User: My target is an RNA polymerase sigma-70 region 2 domain-containing protein from a Verrucomicrobiota bacterium, and my binder is a nanobody.

Target sequence: MDNHEQFTRRWTEAQPIVAGYINAVVADFQEAEDLLQNVAVILLRKFPEYDAQRPFVAWAIGIAKREVLMARRHHARNFLCYPTIAMDNKNVIDNRGHR

Starting nanobody: QVKLEESGGGLVQAGGSLRLSCAASGSTDSLDNMGWFRQAPGKEREFVADIDLDIGFIYYADSVKGRFTIYRDNYKNTVYLQMNSLKPEDTAVYYCNAQDGEPFDKYWGQGTQVTVSS

Structure prediction before any mutation:
């Protein structure tokens, strides 16, 4: 069986759950769609490393969490380009899905 | 390095209950998931349950869903597996497993025997 066919079957089952997570923690629709696409590309590229004894969706959520974190660090750095008392943890960063 | 220690296995009659514990120690800050696998004699190790340590998503194998419950102690780096309505086919060595996020290193406990008599 082709690795791409095996991946496609597993991703088809996992994608609604991954999309639900991303949409719950990322408010901007286009950013959420871009992140979902990035997760799919990363999962496909890393599929040979996937441990089939573990649920695919758990692995996919782990990748999605990492991609959301990277996106938040990029946004936080862009907003925190000057010394400010209010920008580190209280008003901007804490509202971006630390749950 | 992460060290995992299981406890709580034993012998129980069909229909009975057991609770397994797995305590993680060492460099645990980077762990994404903790969970349980099991291996019966002559069979391949199989997935049982898993909990995401950050967002709390829980996953079960179909064969245990509704009978087993995984949960964690937020203060002790410990996960538990409550096993109810046990069947003889649940007889296995149960292994605690943990994974970090990158590079997806896996950590395994030594295993604890669960034996369910008919």
């Amino acid at each position: 069986m082709d690795n791409h066919e095996q991946f496609t079957r597993r991703w088809t089952e996992a994608q609604p759950i991954v999309a639900g997570y991303i949409n719950a923690v990322v408010a901007d629709f286009q950013e959420a769609e871009d992140l979902l696409q990035n997760v799919a590309v990363i999962l496909l590229r890393k599929f040979p490393e996937y441990d089939a004894q573990r649920p695919f969706v758990a692995w996919a959520i782990g990748i999605a969490k990492r991609e959301v974190l990277m996106a938040r660090r990029h946004h936080a750095r862009n907003f925190l380009c000057y010394p400010t008392i209010a920008m580190d943890n209280k008003n901007v960063i804490d509202n971006r899905g630390h749950r | 390095q992460v060290k995992l220690e299981e406890s709580g296995g034993g012998l129980v009659q069909a229909g009975g209950s057991l609770r397994l514990s797995c305590a993680a120690s060492g460099s645990t800050d980077s762990l994404d998931n903790m969970g349980w696998f099991r291996q019966a004699p002559g069979k391949e190790r199989e997935f049982v349950a898993d909990i995401d340590l950050d967002i709390g998503f829980i996953y079960y194998a179909d064969s245990v869903k509704g009978r087993f419950t995984i949960y964690r102690d937020n203060y002790k780096n410990t996960v538990y597996l409550q096993m109810n309505s046990l069947k003889p086919e649940d007889t296995a060595v149960y292994y605690c497993n943990a994974q970090d996020g990158e590079p997806f290193d896996k950590y395994w406990g030594q295993g604890t025997q669960v034996t369910v008599s008919s």

Where is the site?

Model: It spans a helical surface, including target residues I17, Y21, I61, K65 and R66, and the loop holding Q53, R54 and P55. Numbering is sequential along each chain, with no antibody scheme. All structures and outcomes here are computed, and none is confirmed by experiment.

User: Binder N97, in CDR3, hydrogen-bonds to target R54. If we introduce N97→G, should we expect improvement?

Model: No, expect a decline from the starting design. The mutant has no reliable pose, so the explanation is tentative: glycine removes the amide that meets R54 and may loosen the loop.

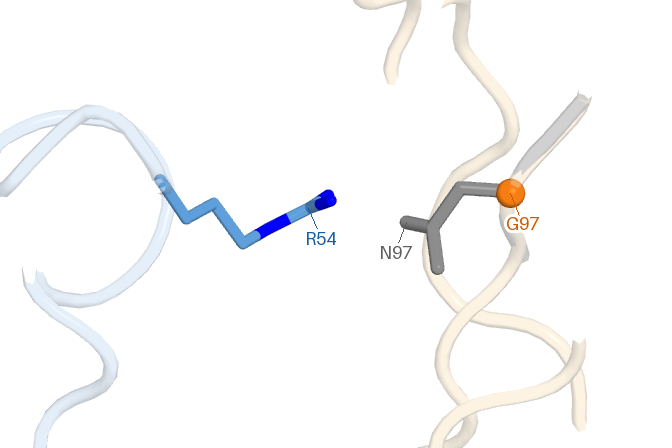
N97→G laid onto the earlier pose near target R54, with the old side chain gray, the new one orange and target residues blue. Throughout, dashed lines are the polar contacts of just the one model drawn; the text counts only contacts that most of the models share.

User: In CDR2, D52 forms a salt bridge with target K65, while CDR3's Q99 hydrogen-bonds to target R54. Is binding impaired by D52→I with Q99→R?

Model: Not at all; predicted binding is enhanced, making this the best design so far. The pose shifts, and I52 packs against target I61 and K65. R99 pairs with target D51, although it lies near the like-charged R54. Nonpolar packing and the new charge pair could each help, but their effects cannot be separated.

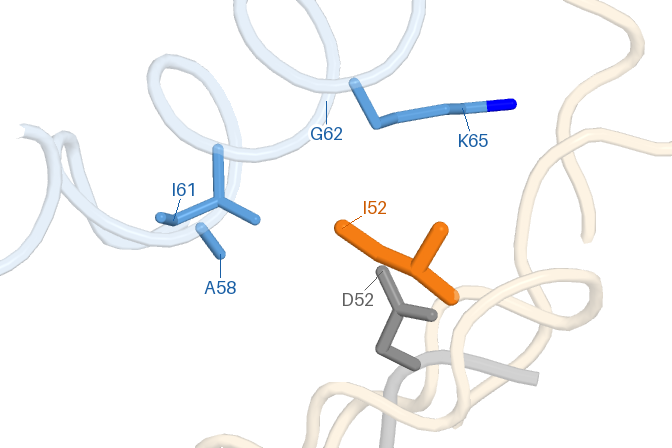
D52→I with target A58, I61, G62 and K65.

User: CDR3's K106 forms a salt bridge with target D51. Is it true that K106→D would leave binding unaffected?

Model: No, predicted binding rises, and the change is kept. In a shifted pose, D106 pairs with target R54, which loses its bridge to binder D50. With R99 nearby, an acid probably balances this region better than another positive charge.

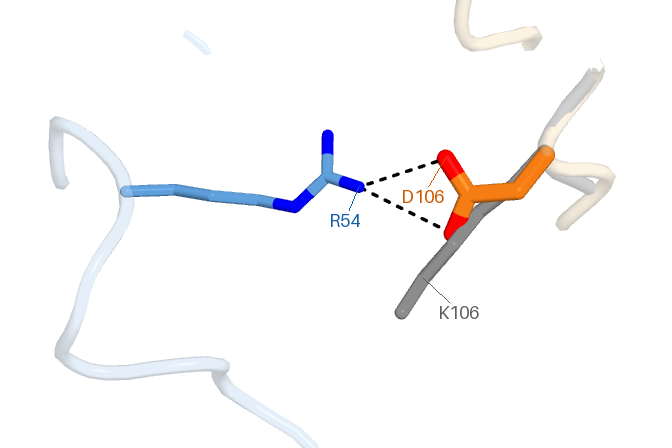
K106→D near target R54, with the old binder laid onto the new pose.

User: L31, in CDR1, now makes a backbone hydrogen bond to target K65. What happens in the L31→D mutant?

Model: Binding likely falls steeply, so leucine stays. D31 only grazes target K65 and L69, the pose moves, and framework F47 loses hold of target Q53. Leucine may help shape the loop, and an acid near a lysine does not guarantee a salt bridge.

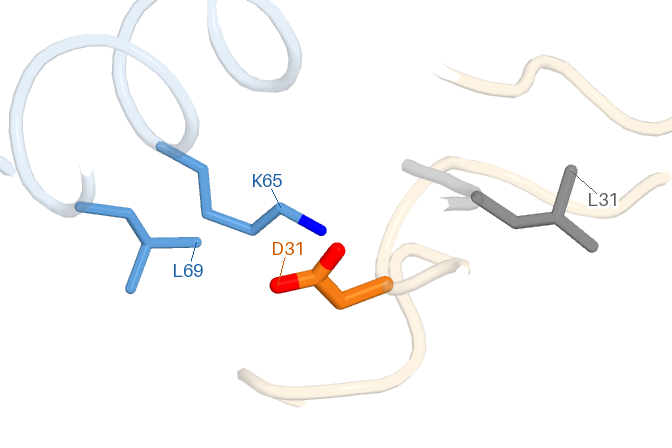
L31→D near target K65 and L69, with the old binder laid onto the new pose.

User: CDR3's E102 pairs with target K46, and meets target R66 through packing and a backbone hydrogen bond. Should we expect E102→I to improve the binder?

Model: No, expect a decline. I102 still rests against R66, but the salt bridge and hydrogen bond vanish, apparently without enough compensation.

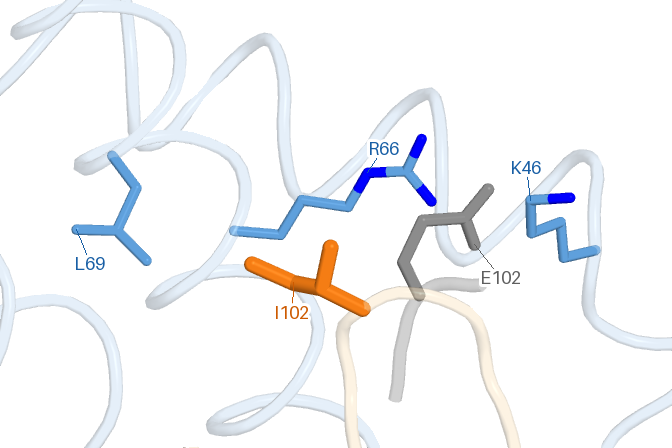
E102→I with target K46, R66 and L69.

User: Is binding impaired if that same glutamate, with its links to K46 and R66, undergoes E102→W?

Model: No, predicted binding is preserved, though without a gain E102 stays. Tryptophan also loses both polar links and packs against R66. Its broad ring may suit arginine's flat, charged end well enough to offset that.

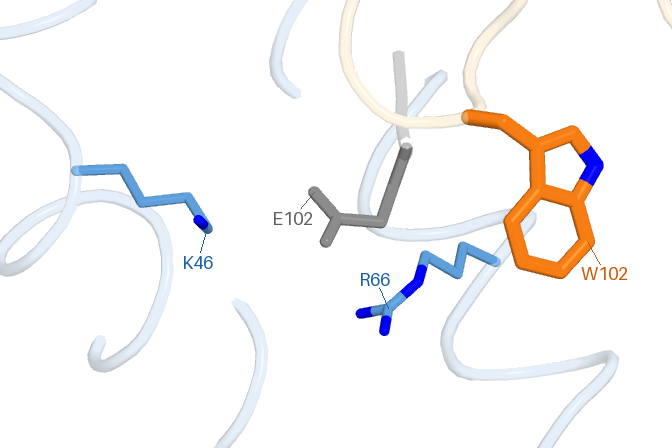
E102→W with target K46 and R66.

User: Binder D106 pairs with target R54. Would D106→S leave binding unaffected?

Model: No, predicted binding drops sharply, and aspartate stays. S106 finds no lasting contact, the pose shifts, and framework F37 also loses R54. Aspartate beats both lysine and serine, suggesting that the negative charge itself matters.

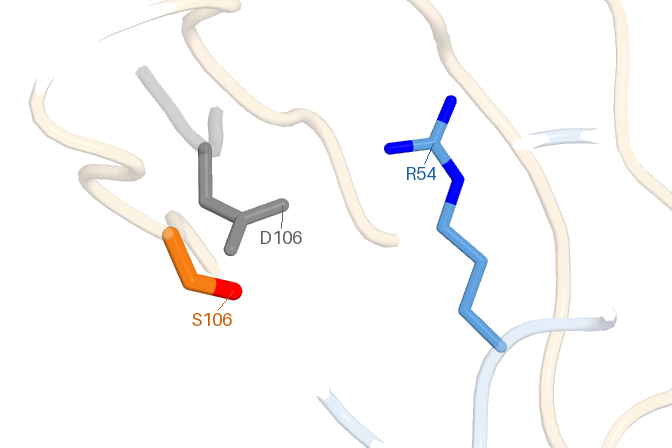
D106→S near target R54.

User: Back at E102, which touches target K46 and R66, what happens with E102→M?

Model: Binding likely goes down, so glutamate remains. M102 hardly reaches R66. Like isoleucine, it offers neither a charge nor an aromatic face, which may explain why both trail glutamate and tryptophan.

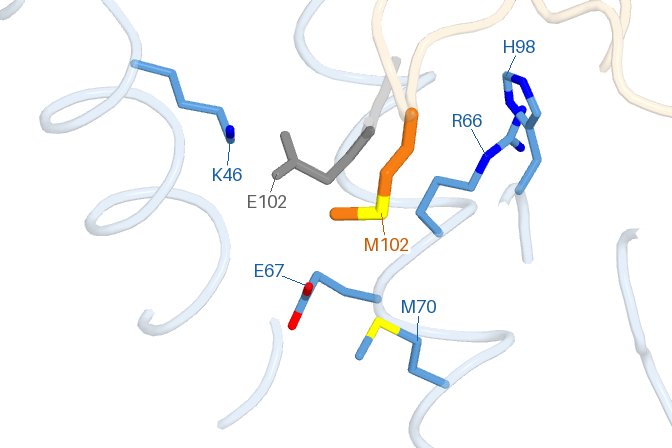
E102→M with target K46, R66, E67, M70 and H98.

User: L31's backbone bonds to target K65, and CDR2's D54 forms a salt bridge with that lysine. Should we expect L31→W with D54→Y to help?

Model: No, expect a decline; neither is kept. W31 merely brushes K65, while Y54 packs against it and replaces the salt bridge with a hydrogen bond. Either weakened link could be responsible.

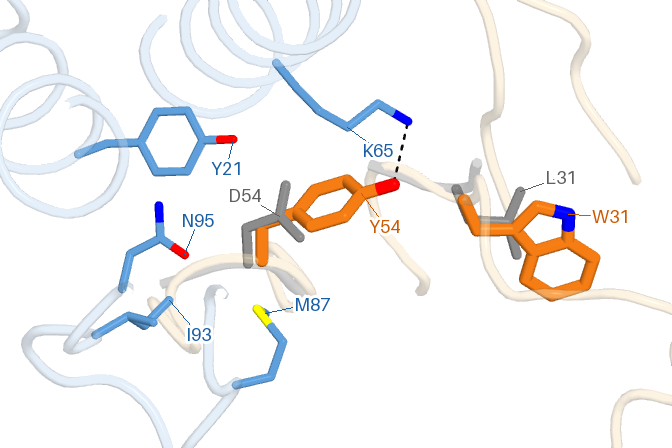
D54→Y and L31→W with target Y21, K65, M87, I93 and N95.

User: CDR2's I55 sits against target Y21 and I61. Is binding impaired by I55→Q?

Model: Yes, the prediction is severely impaired, so isoleucine stays. No trustworthy pose emerges, leaving the new contacts unknown. A polar amide plausibly makes a poor partner for this hydrophobic patch.

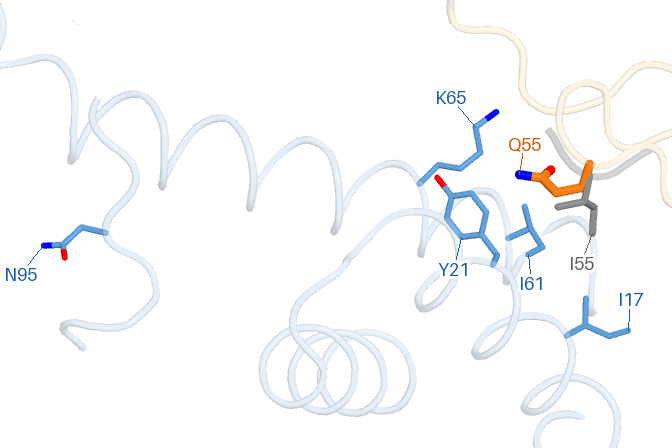
I55→Q with target I17, Y21, I61, K65 and N95.

User: CDR1's D32 forms salt bridges with target K65 and R66. Is it true that D32→N would make no difference?

Model: No, predicted binding rises, giving a new best design so far. The pose shifts and N32 hydrogen-bonds to the backbone of target A58. Binder F104 gains packing on target G62, while L31 loses its bond to K65. Asparagine can donate a hydrogen bond to a backbone carbonyl, which aspartate cannot, and this may let it settle against the helix.

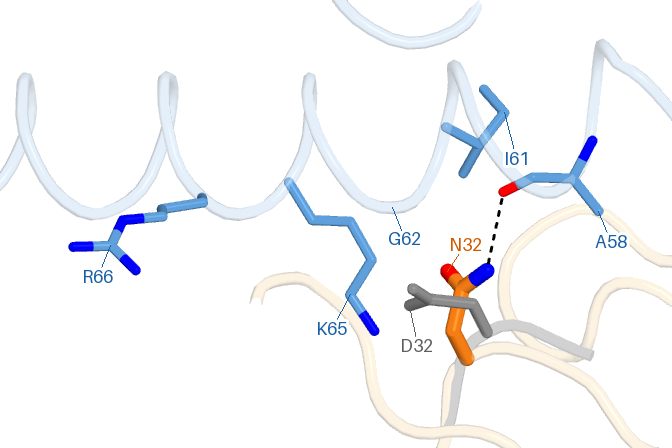
D32→N with target A58, I61, G62, K65 and R66.

User: CDR1's S30 has no stable contact, and CDR2's F57 lies against target I17. What happens with S30→T plus F57→K?

Model: Binding likely goes up, and both are carried forward. T30 just skims target K65, and K57 still packs against I17, presumably through its hydrocarbon stem. L31 regains its bond to K65, and E102 adds a backbone-to-backbone bond with target G62. Better loop placement may explain the gain, but neither change can take sole credit.

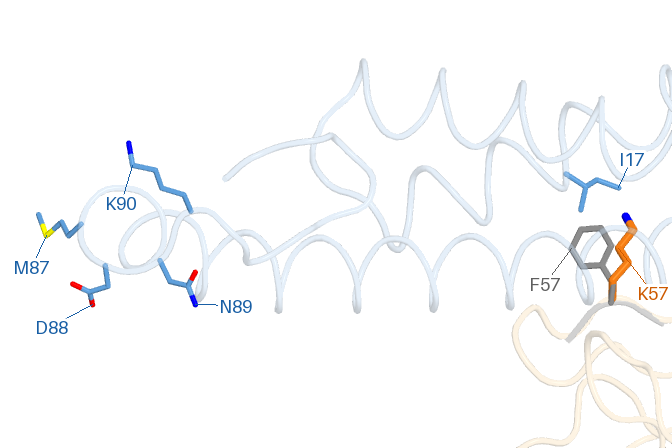
F57→K with target I17, M87, D88, N89 and K90.

User: K57 touches target I17, and N97 hydrogen-bonds to target R54. Should we expect improvement from K57→F with N97→D?

Model: No, expect a decline, so K57 and N97 remain. F57 keeps the I17 contact and D97 forms a salt bridge with R54, but E102's bond to G62 disappears. The cause is unresolved, though an added salt bridge evidently does not ensure a gain.

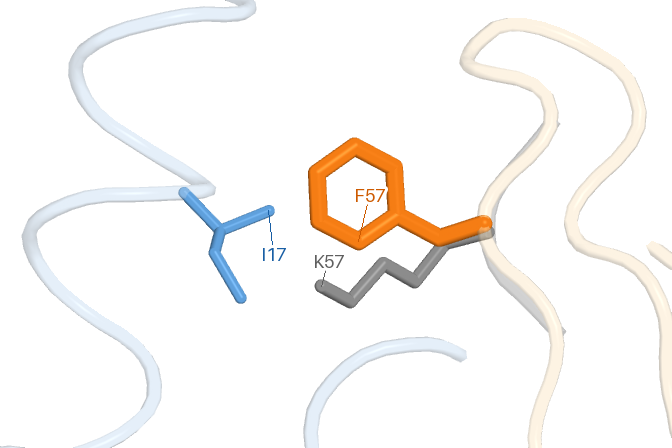
K57→F with target I17.

User: CDR3's D105 makes no consistent target contact. Is binding impaired by D105→A?

Model: No, predicted binding is preserved, and the best design so far stands. Alanine makes no lasting contact either, so this side chain probably contributes little.

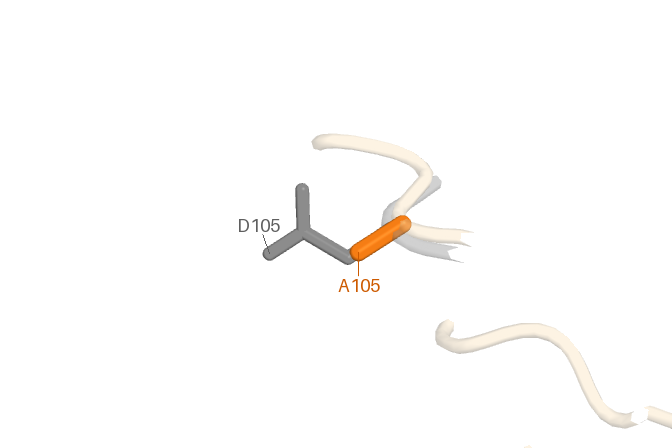
D105→A, with no target residue close enough to draw.

User: N32 bonds to target A58's backbone, and CDR2's D50 lightly touches target P55 and A58. Would N32→D with D50→E leave binding unaffected?

Model: No, predicted binding drops steeply, and both are discarded. D32 trades its backbone partner for a salt bridge with K65, while E50 only grazes target R54, P55 and A58. E102 loses target G62, and F104 loses target I63. This fits the earlier preference for asparagine at 32, although the longer acid at 50 may share the blame.

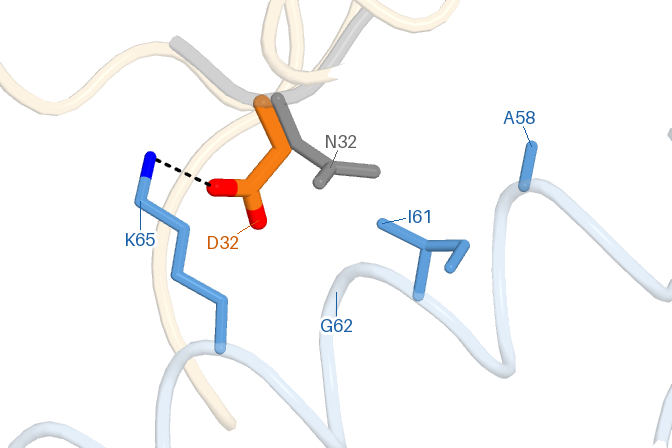
N32→D with target A58, I61, G62 and K65.

User: CDR2's Y59 rests on target P55 and V57. What happens in the Y59→S mutant?

Model: Binding likely stays put, and tyrosine is retained. Serine keeps the P55 contact but loses V57, suggesting that the ring adds little.

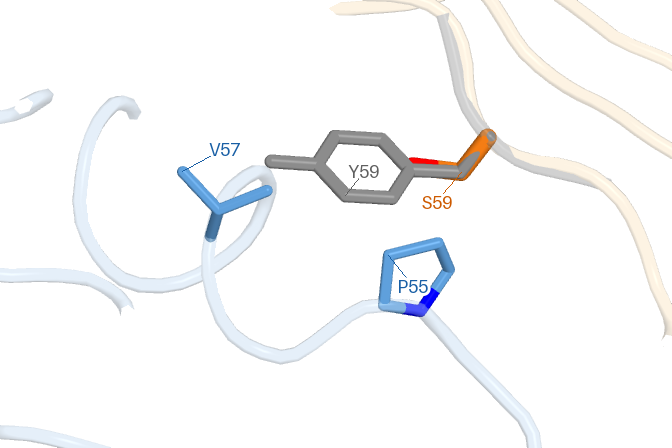
Y59→S near target P55 and V57, with the old binder laid onto the new pose.

User: CDR3's G101 is only faintly in contact with target G62. If we introduce G101→A, should we expect improvement?

Model: Yes, improvement is expected, and this becomes the best design so far. A101 packs against target K65, T30 reaches target L69, and N32 adds packing on I61 and a bond to G62's backbone. E102 loses its links to K46 and G62, and R99 stops packing on R54. The methyl group may fill a small gap and steady the loop.

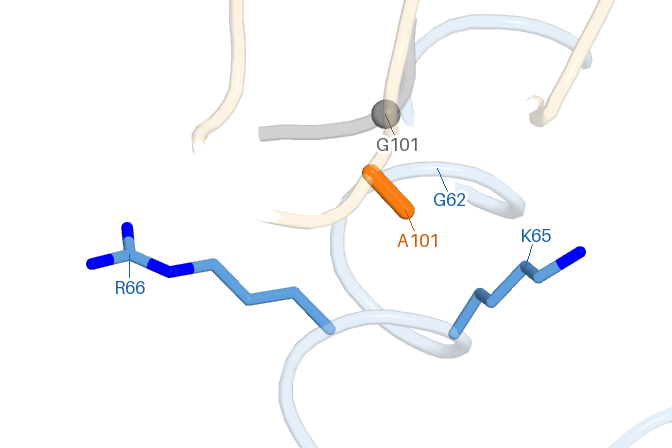
G101→A with target G62, K65 and R66.

User: With A101 against target K65, is binding impaired by A101→L?

Model: Yes, it is predicted to be impaired, so alanine stays. L101 packs against G62 and K65 and makes a backbone hydrogen bond to R66, but CDR1 loses contacts with target I61, K65 and L69. The larger side chain probably crowds the neighboring loop.

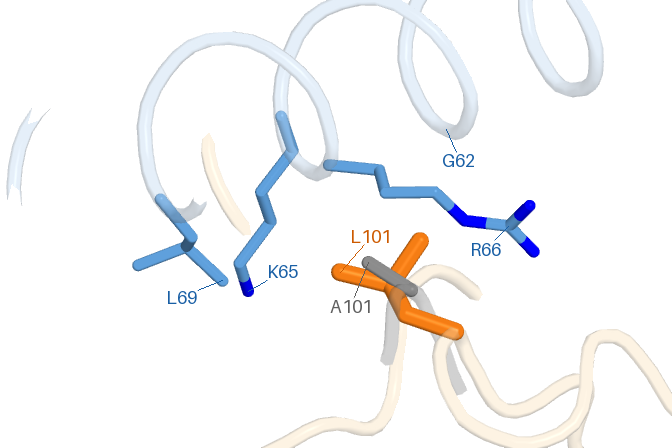
A101→L with target G62, K65, R66 and L69.

User: Which design is best overall?

Model: The one carrying S30→T, D32→N, D52→I, F57→K, Q99→R, G101→A and K106→D. Its predicted binding is far better than the start's, and its interface is confidently modelled.

Final nanobody: QVKLEESGGGLVQAGGSLRLSCAASGSTDTLNNMGWFRQAPGKEREFVADIILDIGKIYYADSVKGRFTIYRDNYKNTVYLQMNSLKPEDTAVYYCNARDAEPFDDYWGQGTQVTVSS

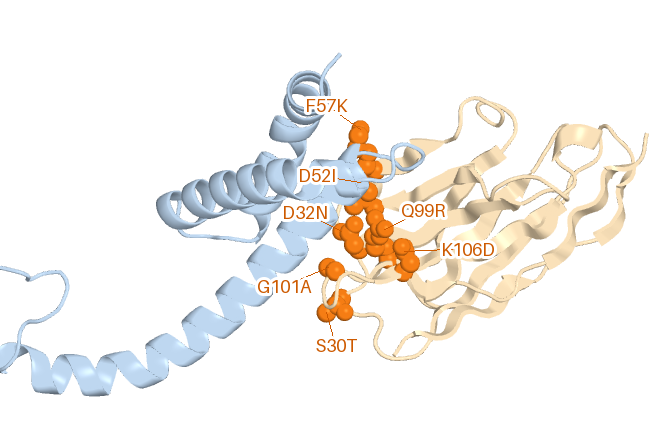
The final complex, with the target pale blue, the binder pale orange and side chains that differ from the start as orange spheres.

User: So what does this target want from a binder?

Model: At the target's loop, the predictions favor an acid at binder position 106 and asparagine at 97, both meeting R54, with framework F37, R45 and F47 along target residues 53 to 55.

On the helices, they favor a hydrophobic side chain at binder 55 against target Y21 and I61, a neutral amide at 32 for the backbone of A58 and G62, and a small alanine at 101 against K65. Binder I52 and F104 add nonpolar packing, and D54 pairs with K65, though their individual contributions are untested. Leucine remains the choice at 31. Glutamate suits 102, finally pairing with target R73, and tryptophan matched it in an earlier design. Positions 59 and 105 appear tolerant.

The predictions disfavor lysine or serine at 106, glycine at 97, glutamine at 55, leucine at 101, and isoleucine or methionine at 102. Although the site is rich in positive charge, aspartate at 31 or 32 is also disfavored, so an acid seems to help only where the geometry suits it.